# Tuning a nanobody against a chalcone isomerase family protein

The target is a chalcone isomerase family protein from Gammaproteobacteria, or possibly one domain of it.

Target sequence: MALLILTTARAYASPTEQLEPVGSTTLKVMFWTIYDSTLYTNNGEYQGIEPGLALRINYRRNIKRAQLISATRDQWQELDVYDPSFSESWLQELEALLPNIKRGDSITLLIEGDMSATFFHNEKPLGRLRDARFTESFLAIWLAENSAYPKLRNQLLGLN

Starting nanobody: QVQLVESGGGLVQAGGSLRLSCAASGRTPSIAAAGWFRQAPGKEREFVAVVTKILGITDYAHSVKGRFTISRDNAKNTVYLQMNSLKPEDTAVYYCAVLQQSKNEKEFLYWGQGTQVTVSS

This is the structural model for those sequences.
């Protein structure tokens, strides 16, 4: 019992341990630092939203679950990828999956081979959303060419 | 170009409440935050409250914390200031402000024309 449990808790490599960093950025609004984030891929290059891509977010302040959900909805609407047929169902799944964030917590998204998205909280699995459209829409928040935050996008992509 | 129109000011007795609104018009894809400032006669404009676009993070001047609440309605492109337990020292012209951050990280602050709030004893 103890050895297997300890091995499971500590033998889970970071979801990014076998991945290479592409770039990093820090989200600041006015005088608040909200989070740092790092994009990872298999070879350290961004070649699109594909399996083995991971986005790690290290939060620098407390964020309530409701704020995460509202921000996601707002970004999907701003990017013109919000679809009432799917988006509210995905937000309900995210709400059930995501915790309230404490300062210092990390959330990592990893794209699986089937294009599903697995979420991690402090390196521990939270759950998996099995819809490639979700994965593409969610990562578009950071990675779409029409991003509202092109400096953050360029920094994540390793561009300057 | 962003245009800001405040409303909801007026005369109210001490202990009363008012709700200010600020409607933004025009195309403003780079707005980072919106907020309220106030200026009493003969004094400098001072910060009252701010809310960020991302995650809706709020902050308040110490003098209004616990009495004022800032919020925004993204669908109406409007920011609100709910002012409760008003005091005569809250008397001022209240200005809506929007912080725009351009793609080259220049920051621009846009102001409304202001709305008068007068709190009588």
């Amino acid at each position: 019992m103890a050895l297997l449990i300890l091995t499971t808790a500590r033998a889970y490599a970071s979801p990014t341990e076998q991945l290479e960093p592409v770039g990093s950025t820090t989200l600041k609004v006015m005088f608040w630092t909200i989070y740092d984030s790092t994009l990872y891929t298999n070879n350290g290059e961004y070649q699109g939203i594909e399996p083995g891509l991971a986005l790690r977010i290290n939060y620098r302040r407390n964020i309530k679950r409701a704020q995460l959900i509202s921000a996601t909805r707002d970004q999907w609407q701003e990017l013109d990828v919000y679809d009432p047929s799917f988006s509210e169902s995905w937000l309900q799944e995210l709400e059930a999956l995501l915790p309230n964030i404490k300062r210092g917590d990390s959330i990592t998204l990893l794209i699986e081979g089937d294009m599903s998205a697995t979420f991690f909280h402090n390196e521990k699995p939270l759950g998996r959303l099995r819809d490639a459209r979700f994965t593409e829409s969610f990562l578009a928040i950071w990675l779409a060419e029409n991003s509202a935050y092109p400096k953050l996008r360029n920094q994540l992509l390793g561009l300057n | 170009q962003v245009q800001l129109v405040e409303s909801g000011g007026g005369l109210v007795q001490a202990g009363g409440s008012l709700r200010l609104s600020c409607a933004a018009s025009g195309r403003t894809p780079s707005i980072a935050a919106a907020g309220w400032f106030r200026q009493a006669p003969g004094k400098e404009r001072e910060f009252v409250a701010v809310v960020t676009k991302i995650l809706g993070i709020t902050d308040y001047a110490h003098s209004v914390k616990g009495r004022f609440t800032i919020s925004r309605d993204n669908a109406k492109n409007t920011v609100y200031l709910q002012m409760n337990s008003l005091k005569p020292e809250d008397t001022a012209v209240y200005y809506c402000a929007v912080l725009q951050q351009s793609k080259n990280e220049k920051e621009f602050l846009y102001w409304g024309q202001g709305t008068q709030v007068t709190v009588s004893s």

The target's site includes a hydrophobic stretch of strand and loop (Leu27, Val29, Met30, Trp32, Ile34), helical residues from Gln67 to Glu78, and a segment around Tyr149. Both chains are numbered sequentially, without an antibody numbering scheme. All structures and outcomes here are model predictions, so experiments might show something different.

## 1. T52I

Benchmarked against the starting nanobody, T52I ranks far higher for predicted binding and is kept. In CDR2, Thr52 rests on the target's Val29, while isoleucine also reaches Trp32. The pose shifts, bringing the binder's Ile54 against the target's Ile34. Trading a hydroxyl for more hydrocarbon probably suits this greasy patch.

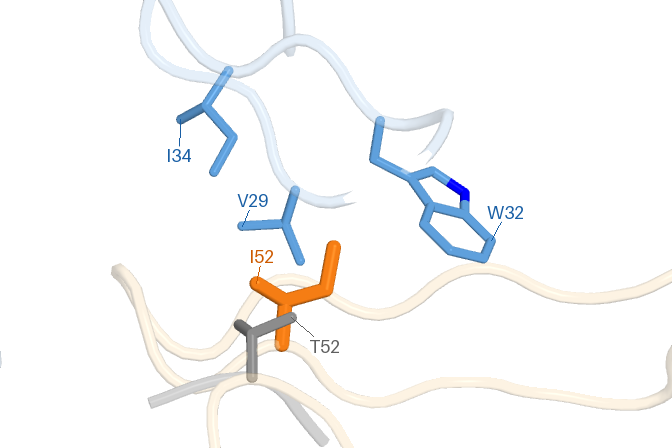
T52I, with the old side chain in gray, the new in orange, and target residues Val29, Trp32 and Ile34 in blue. Dashes in these pictures mark polar contacts in a single prediction; the description keeps to bonds found in a majority of the models.

## 2. E107Q

The predicted effect of E107Q is neutral, so it is not kept. Charged or not, this CDR3 residue only grazes the target's Met30. The binder's Ile54 loses its contact with Ile34 at no evident cost.

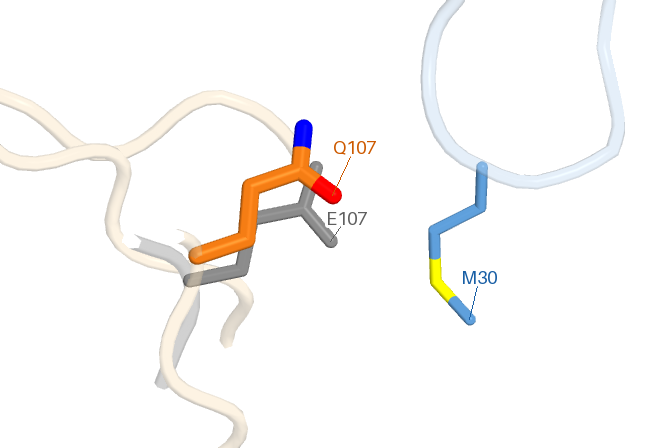
E107Q beside the target's Met30.

## 3. A32V, I57Y, K103R

Together, A32V, I57Y and K103R are computed to be unfavorable. Val32 in CDR1 gains the target's Tyr149, Tyr57 adds Trp32 and a hydrogen bond to Arg61, and position 103 stays peripheral. However, the pose shifts, and the binder's Leu55 trades its hold on Gln67 and Leu68 for Tyr35 and Tyr59. That rearrangement may outweigh the gains.

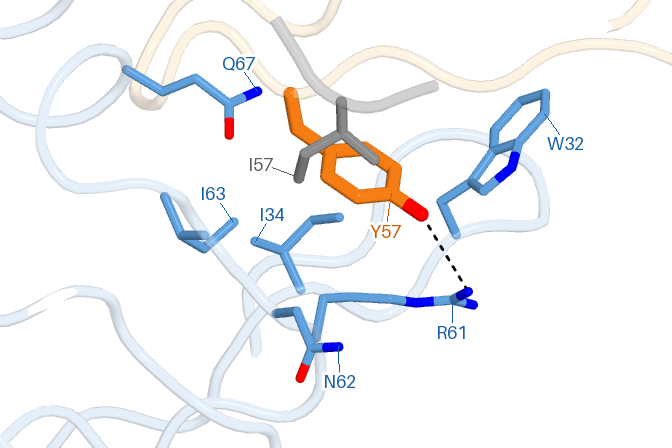
I57Y with target residues Trp32, Ile34, Arg61 and Ile63.

## 4. L55Y, L109I

In the model, L55Y with L109I appears to boost binding, and both carry forward. Tyr55 keeps leucine's contacts with the target's Ile63, Leu68 and Ala71 and its backbone hydrogen bond to Gln67, while adding packing against Ile34, Tyr35, Tyr59 and Gln67. The larger ring seems to bridge strands and helix. Ile109 also gains a contact, with the target's Met30, so the credit may be shared.

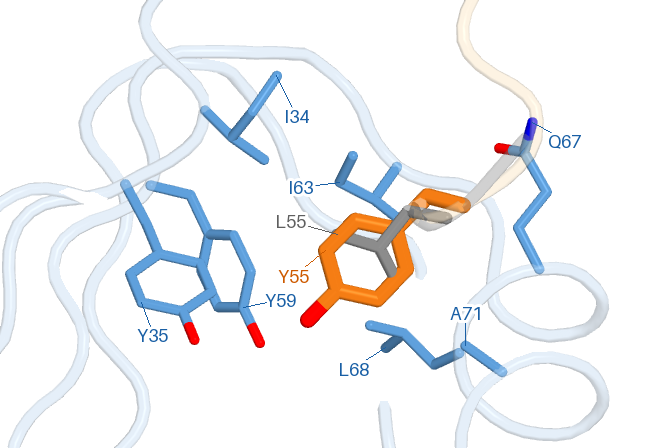
L55Y among target residues Ile34, Tyr35, Tyr59, Ile63, Gln67, Leu68 and Ala71.

## 5. A32M, I57W

Against the best design so far, the A32M and I57W mutant ranks lower for predicted binding. Met32 reaches the target's Tyr149. Trp57 exchanges Ile34 and Ile63 for Trp32 and a hydrogen bond to the Asn62 backbone, and the binder's Ile109 leaves Met30. Extra bulk at 32 and 57 again fares poorly, though either position could be responsible.

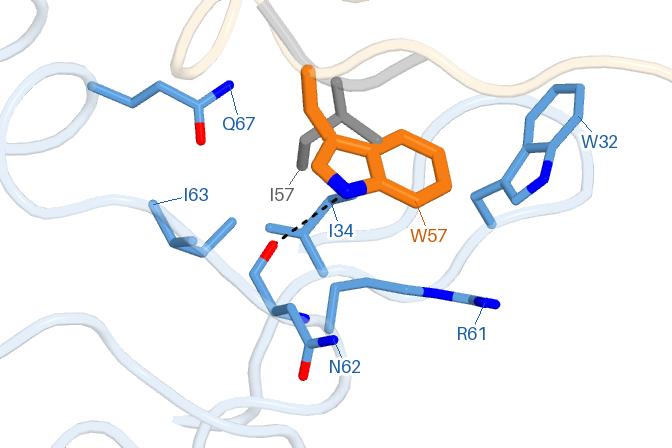
I57W with target residues Trp32, Ile34, Arg61 and Asn62.

## 6. V50E, L99R, K103R

The predicted effect of V50E, L99R and K103R is severely detrimental, and no reliable complex emerges. Val50 previously lay against the target's Trp32, and Leu99 against Met30. Burying charges on those nonpolar side chains would probably mean shedding water with little in return.

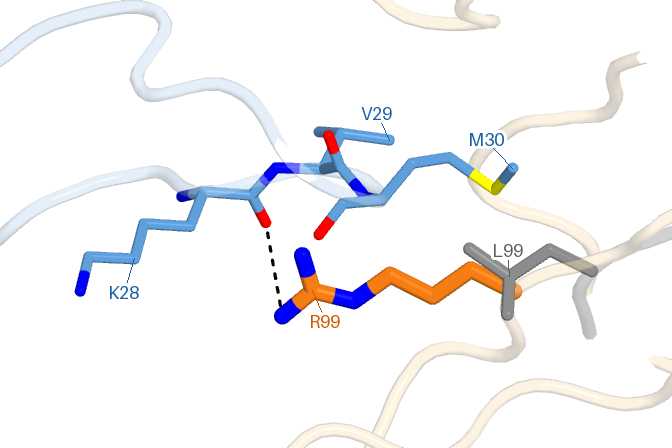
L99R with target residues Lys28, Val29 and Met30.

## 7. I57L, L99I, E105D

The combination of I57L, L99I and E105D is modelled as favorable and becomes the best design so far. Leu57 retains the target's Ile34 and Arg61 but drops Ile63, and Ile99 stays on Met30. Asp105 still touches the target's Lys151, without glutamate's hydrogen bond to its backbone.

Elsewhere, the binder's Ala32 replaces Ile52 against Val29, and Gln101 gains a hydrogen bond to the target's Lys28 backbone. These conservative swaps may help neighboring residues settle.

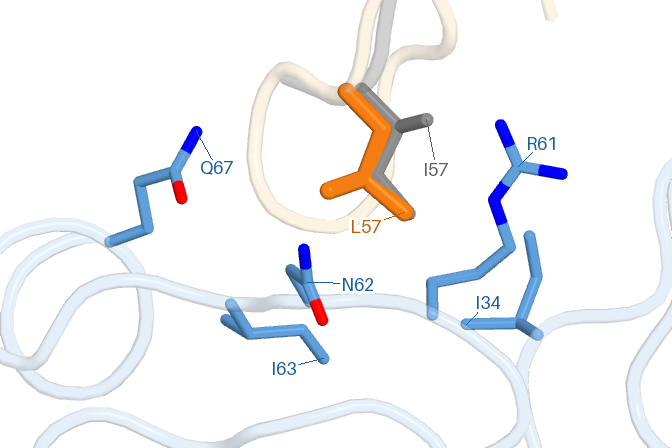
I57L with target residues Ile34, Arg61 and Ile63.

## 8. I54L, Y55F, I109F

According to the model, I54L, Y55F and I109F together compromise binding. Leu54 keeps the target's Leu27 but loses Ile34, while both phenylalanines preserve their predecessors' contacts. The contacts do not single out a cause.

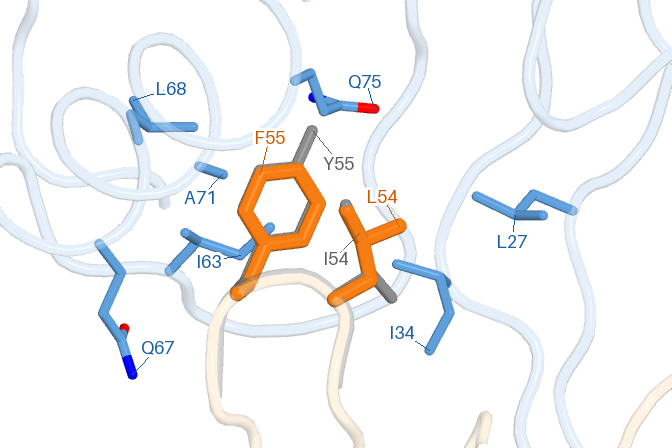
Y55F and I54L with target residues Leu27, Ile34, Ile63 and Leu68.

## 9. I52A, L57G, D105G

Compared with the best design so far, the I52A, L57G and D105G mutant ranks far lower for predicted binding, with no dependable pose. The mutations cut back side chains that met the target's Trp32, Ile34, Arg61 and Lys151. Two new glycines may also loosen the loops.

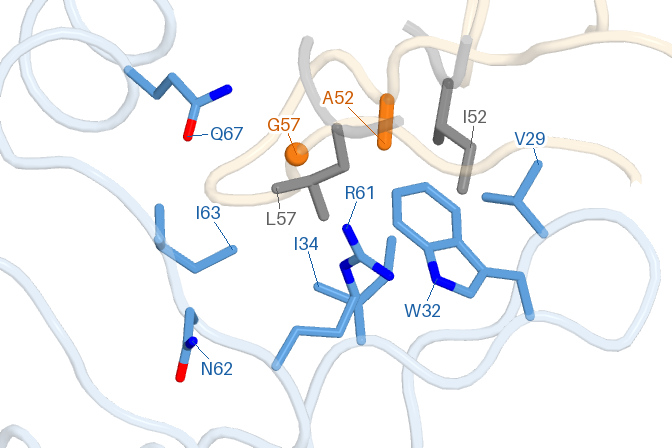
L57G and I52A with target residues Val29, Trp32, Ile34 and Arg61.

## 10. K53S, Q101D

The computed effect of K53S with Q101D is detrimental. Serine gives up Lys53's salt bridge to the target's Glu78. Asp101 loses the hydrogen bond to the target's Lys28 backbone and merely brushes Tyr149. Both replacements may be too short to reach the old partners.

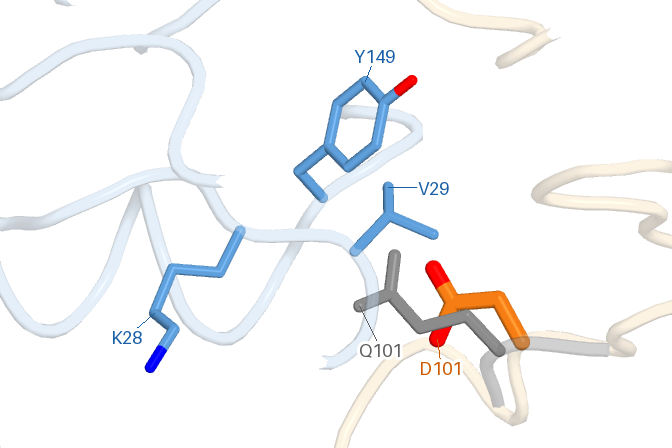
Q101D with target residues Lys28, Val29 and Tyr149.

## 11. Y55D, I99L, E107G

For this target, Y55D, I99L and E107G are predicted to be strongly unfavorable. Of tyrosine's many partners, Asp55 keeps only Ile63, and a small, charged group probably suits that largely nonpolar pocket badly. Leu99 stays on the target's Met30, but binder positions 107 and 109 both lose it.

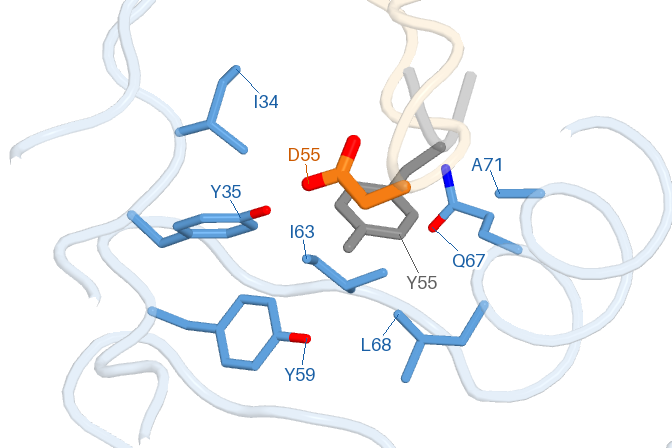
Y55D among target residues Tyr35, Tyr59, Ile63 and Leu68.

## 12. Q101K

In the model, Q101K appears neutral and is not adopted. Lysine, like glutamine, donates a hydrogen bond to the target's Lys28 backbone, which suggests that either long donor will serve.

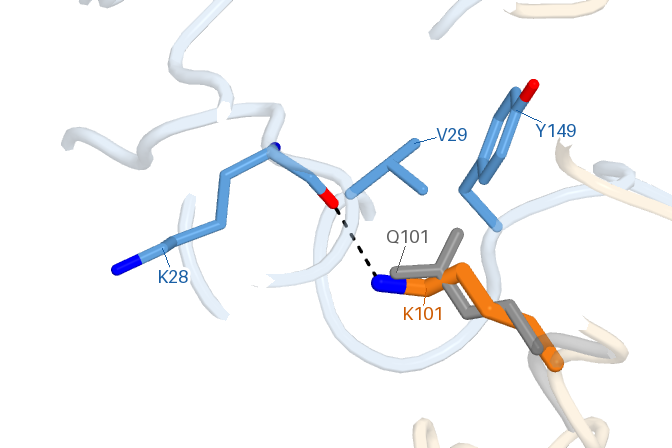
Q101K with target residues Lys28, Val29 and Tyr149.

## 13. I54M, Y55K

Set against the best design so far, the I54M and Y55K mutant ranks far lower for predicted binding and cannot be placed with confidence. Ile54 had rested on the target's Leu27 and Ile34, next to the pocket filled by Tyr55. A charge in that pocket is the likelier problem, although methionine may contribute.

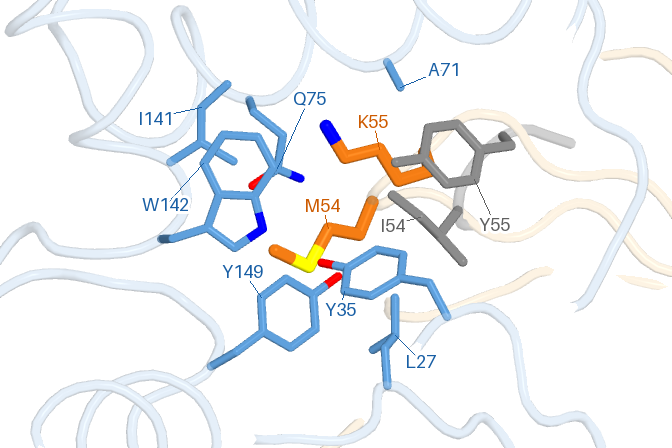
Y55K and I54M with target residues Leu27, Tyr35, Ala71 and Tyr149.

## 14. I54L, G56D, L57V

The modelled effect of I54L, G56D and L57V is neutral, and none is kept. Leu54 loses the target's Ile34, Asp56 makes fuller contact with Gln67, and Val57 holds leucine's partners. The binder's Lys53 salt bridge and Tyr55 backbone hydrogen bond disappear, so they are perhaps dispensable or compensated for.

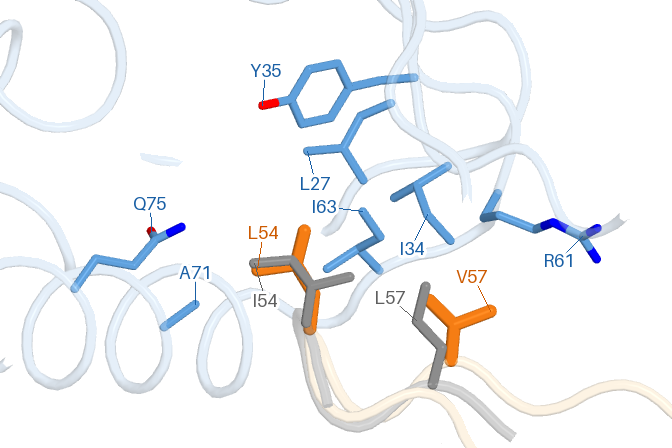
I54L and L57V with target residues Leu27, Ile34 and Arg61.

## 15. A34M, K103P, E107Q

Together, A34M, K103P and E107Q have no clear predicted effect, so the design stays as it is. Binder position 34 remains off the interface, and Pro103 only skims the target's Pro150, where lysine had packed. Gln107 hydrogen bonds to the target's backbone at Lys28 as well as Met30, while Gln101 lets go of Lys28, plausibly an even trade.

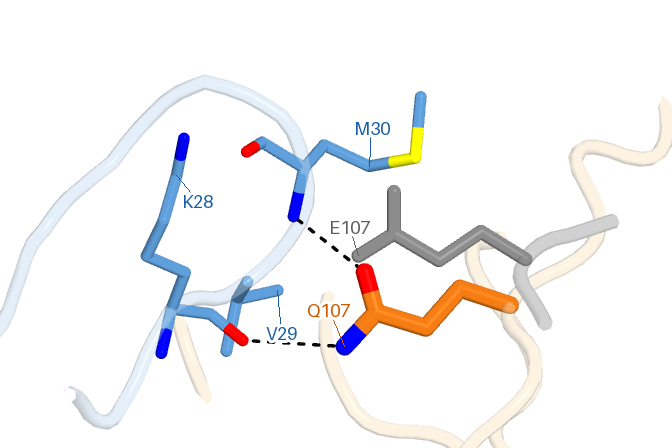
E107Q with target residues Lys28, Val29 and Met30.

## 16. A34M, I54L, F108E

By the model's account, A34M, I54L and F108E appear neutral, and they are left out. Binder positions 34 and 108 make no lasting target contact before or after. Leu54 again keeps the target's Leu27 and loses Ile34, a loss that seems tolerable.

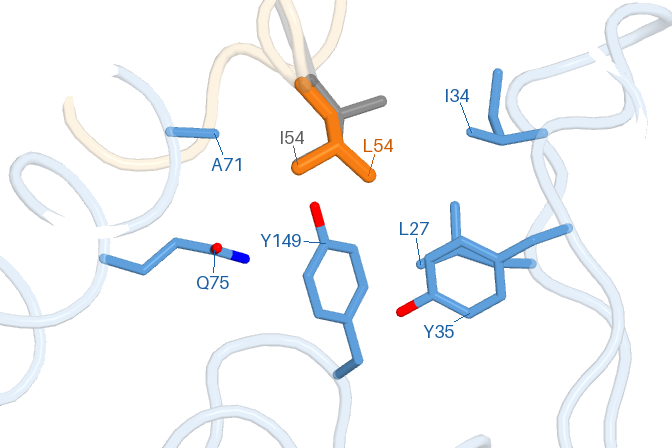
I54L with target residues Leu27, Ile34 and Tyr149.

## 17. A32G, Y55F

Benchmarked against the best design so far, the A32G and Y55F mutant ranks lower for predicted binding. Glycine removes the methyl group that leaned on the target's Val29, while Phe55 keeps all of tyrosine's partners. Both mutants containing Y55F fall behind, hinting that the hydroxyl matters, but both also weaken the contact between binder position 32 and Val29.

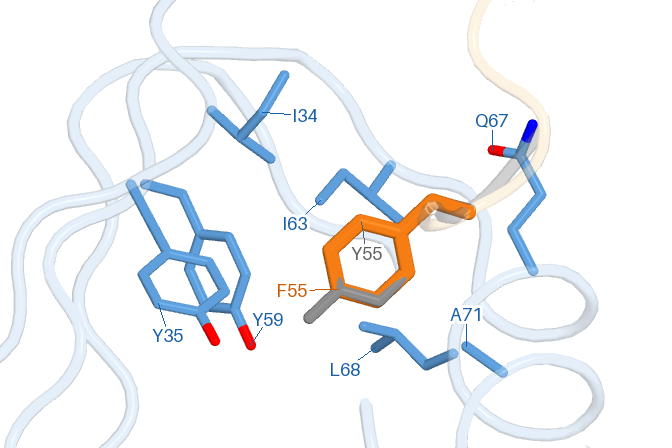
Y55F among target residues Tyr35, Tyr59, Gln67 and Leu68.

## 18. E107Q

The predicted effect of E107Q, now alone on the updated design, is again neutral, and glutamate stays. Gln107 stops packing against the target's Met30 but keeps the bond to its backbone, and takes over the Lys28 bond from the binder's Gln101. The negative charge seems unnecessary.

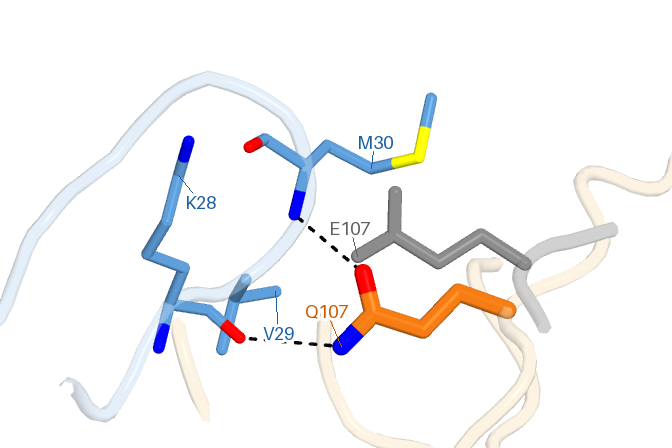
E107Q beside target residues Lys28, Val29 and Met30.

## What this target wants from a binder

The best design overall is mutant 7, which carries T52I, L55Y, I57L, L99I, E105D and L109I. Its predicted binding is far better than the starting nanobody's, and its interface is modelled with confidence.

Final sequence: QVQLVESGGGLVQAGGSLRLSCAASGRTPSIAAAGWFRQAPGKEREFVAVVIKIYGLTDYAHSVKGRFTISRDNAKNTVYLQMNSLKPEDTAVYYCAVIQQSKNDKEFIYWGQGTQVTVSS

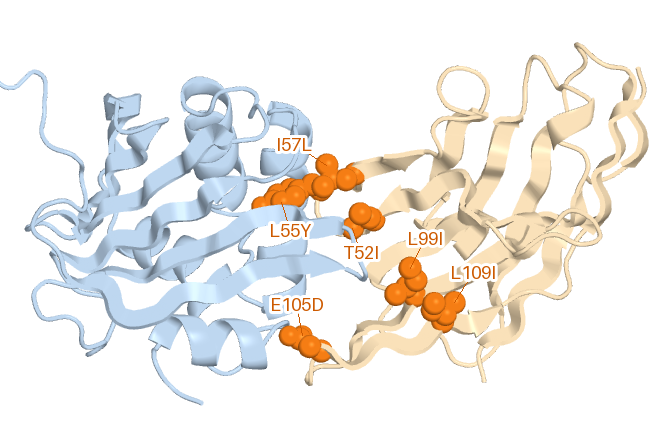
The final complex, with the target in pale blue, the binder in pale orange and the changed side chains as orange spheres.

The predictions favor a hydrophobic CDR2 at the center of the interface. Isoleucine at 52, the only gain traced to a single mutation, joins the binder's Phe47, Val50 and Asp59 around the target's Trp32. Tyrosine is preferred at 55, between the target's strands and helix, with medium-sized aliphatic residues at 54 and 57. In CDR3, Ile99 and Ile109 cover the target's Met30.

Around that core, the predictions support alanine at binder position 32, lysine at 53 facing the target's Glu78, and long polar side chains at 101 and 107 that can reach the target's backbone. Although the evidence comes from combined mutations, they argue against charges at 50, 55 and 99, aromatic bulk at 57 paired with a larger residue at 32, and cutting 52 and 57 down to alanine or glycine.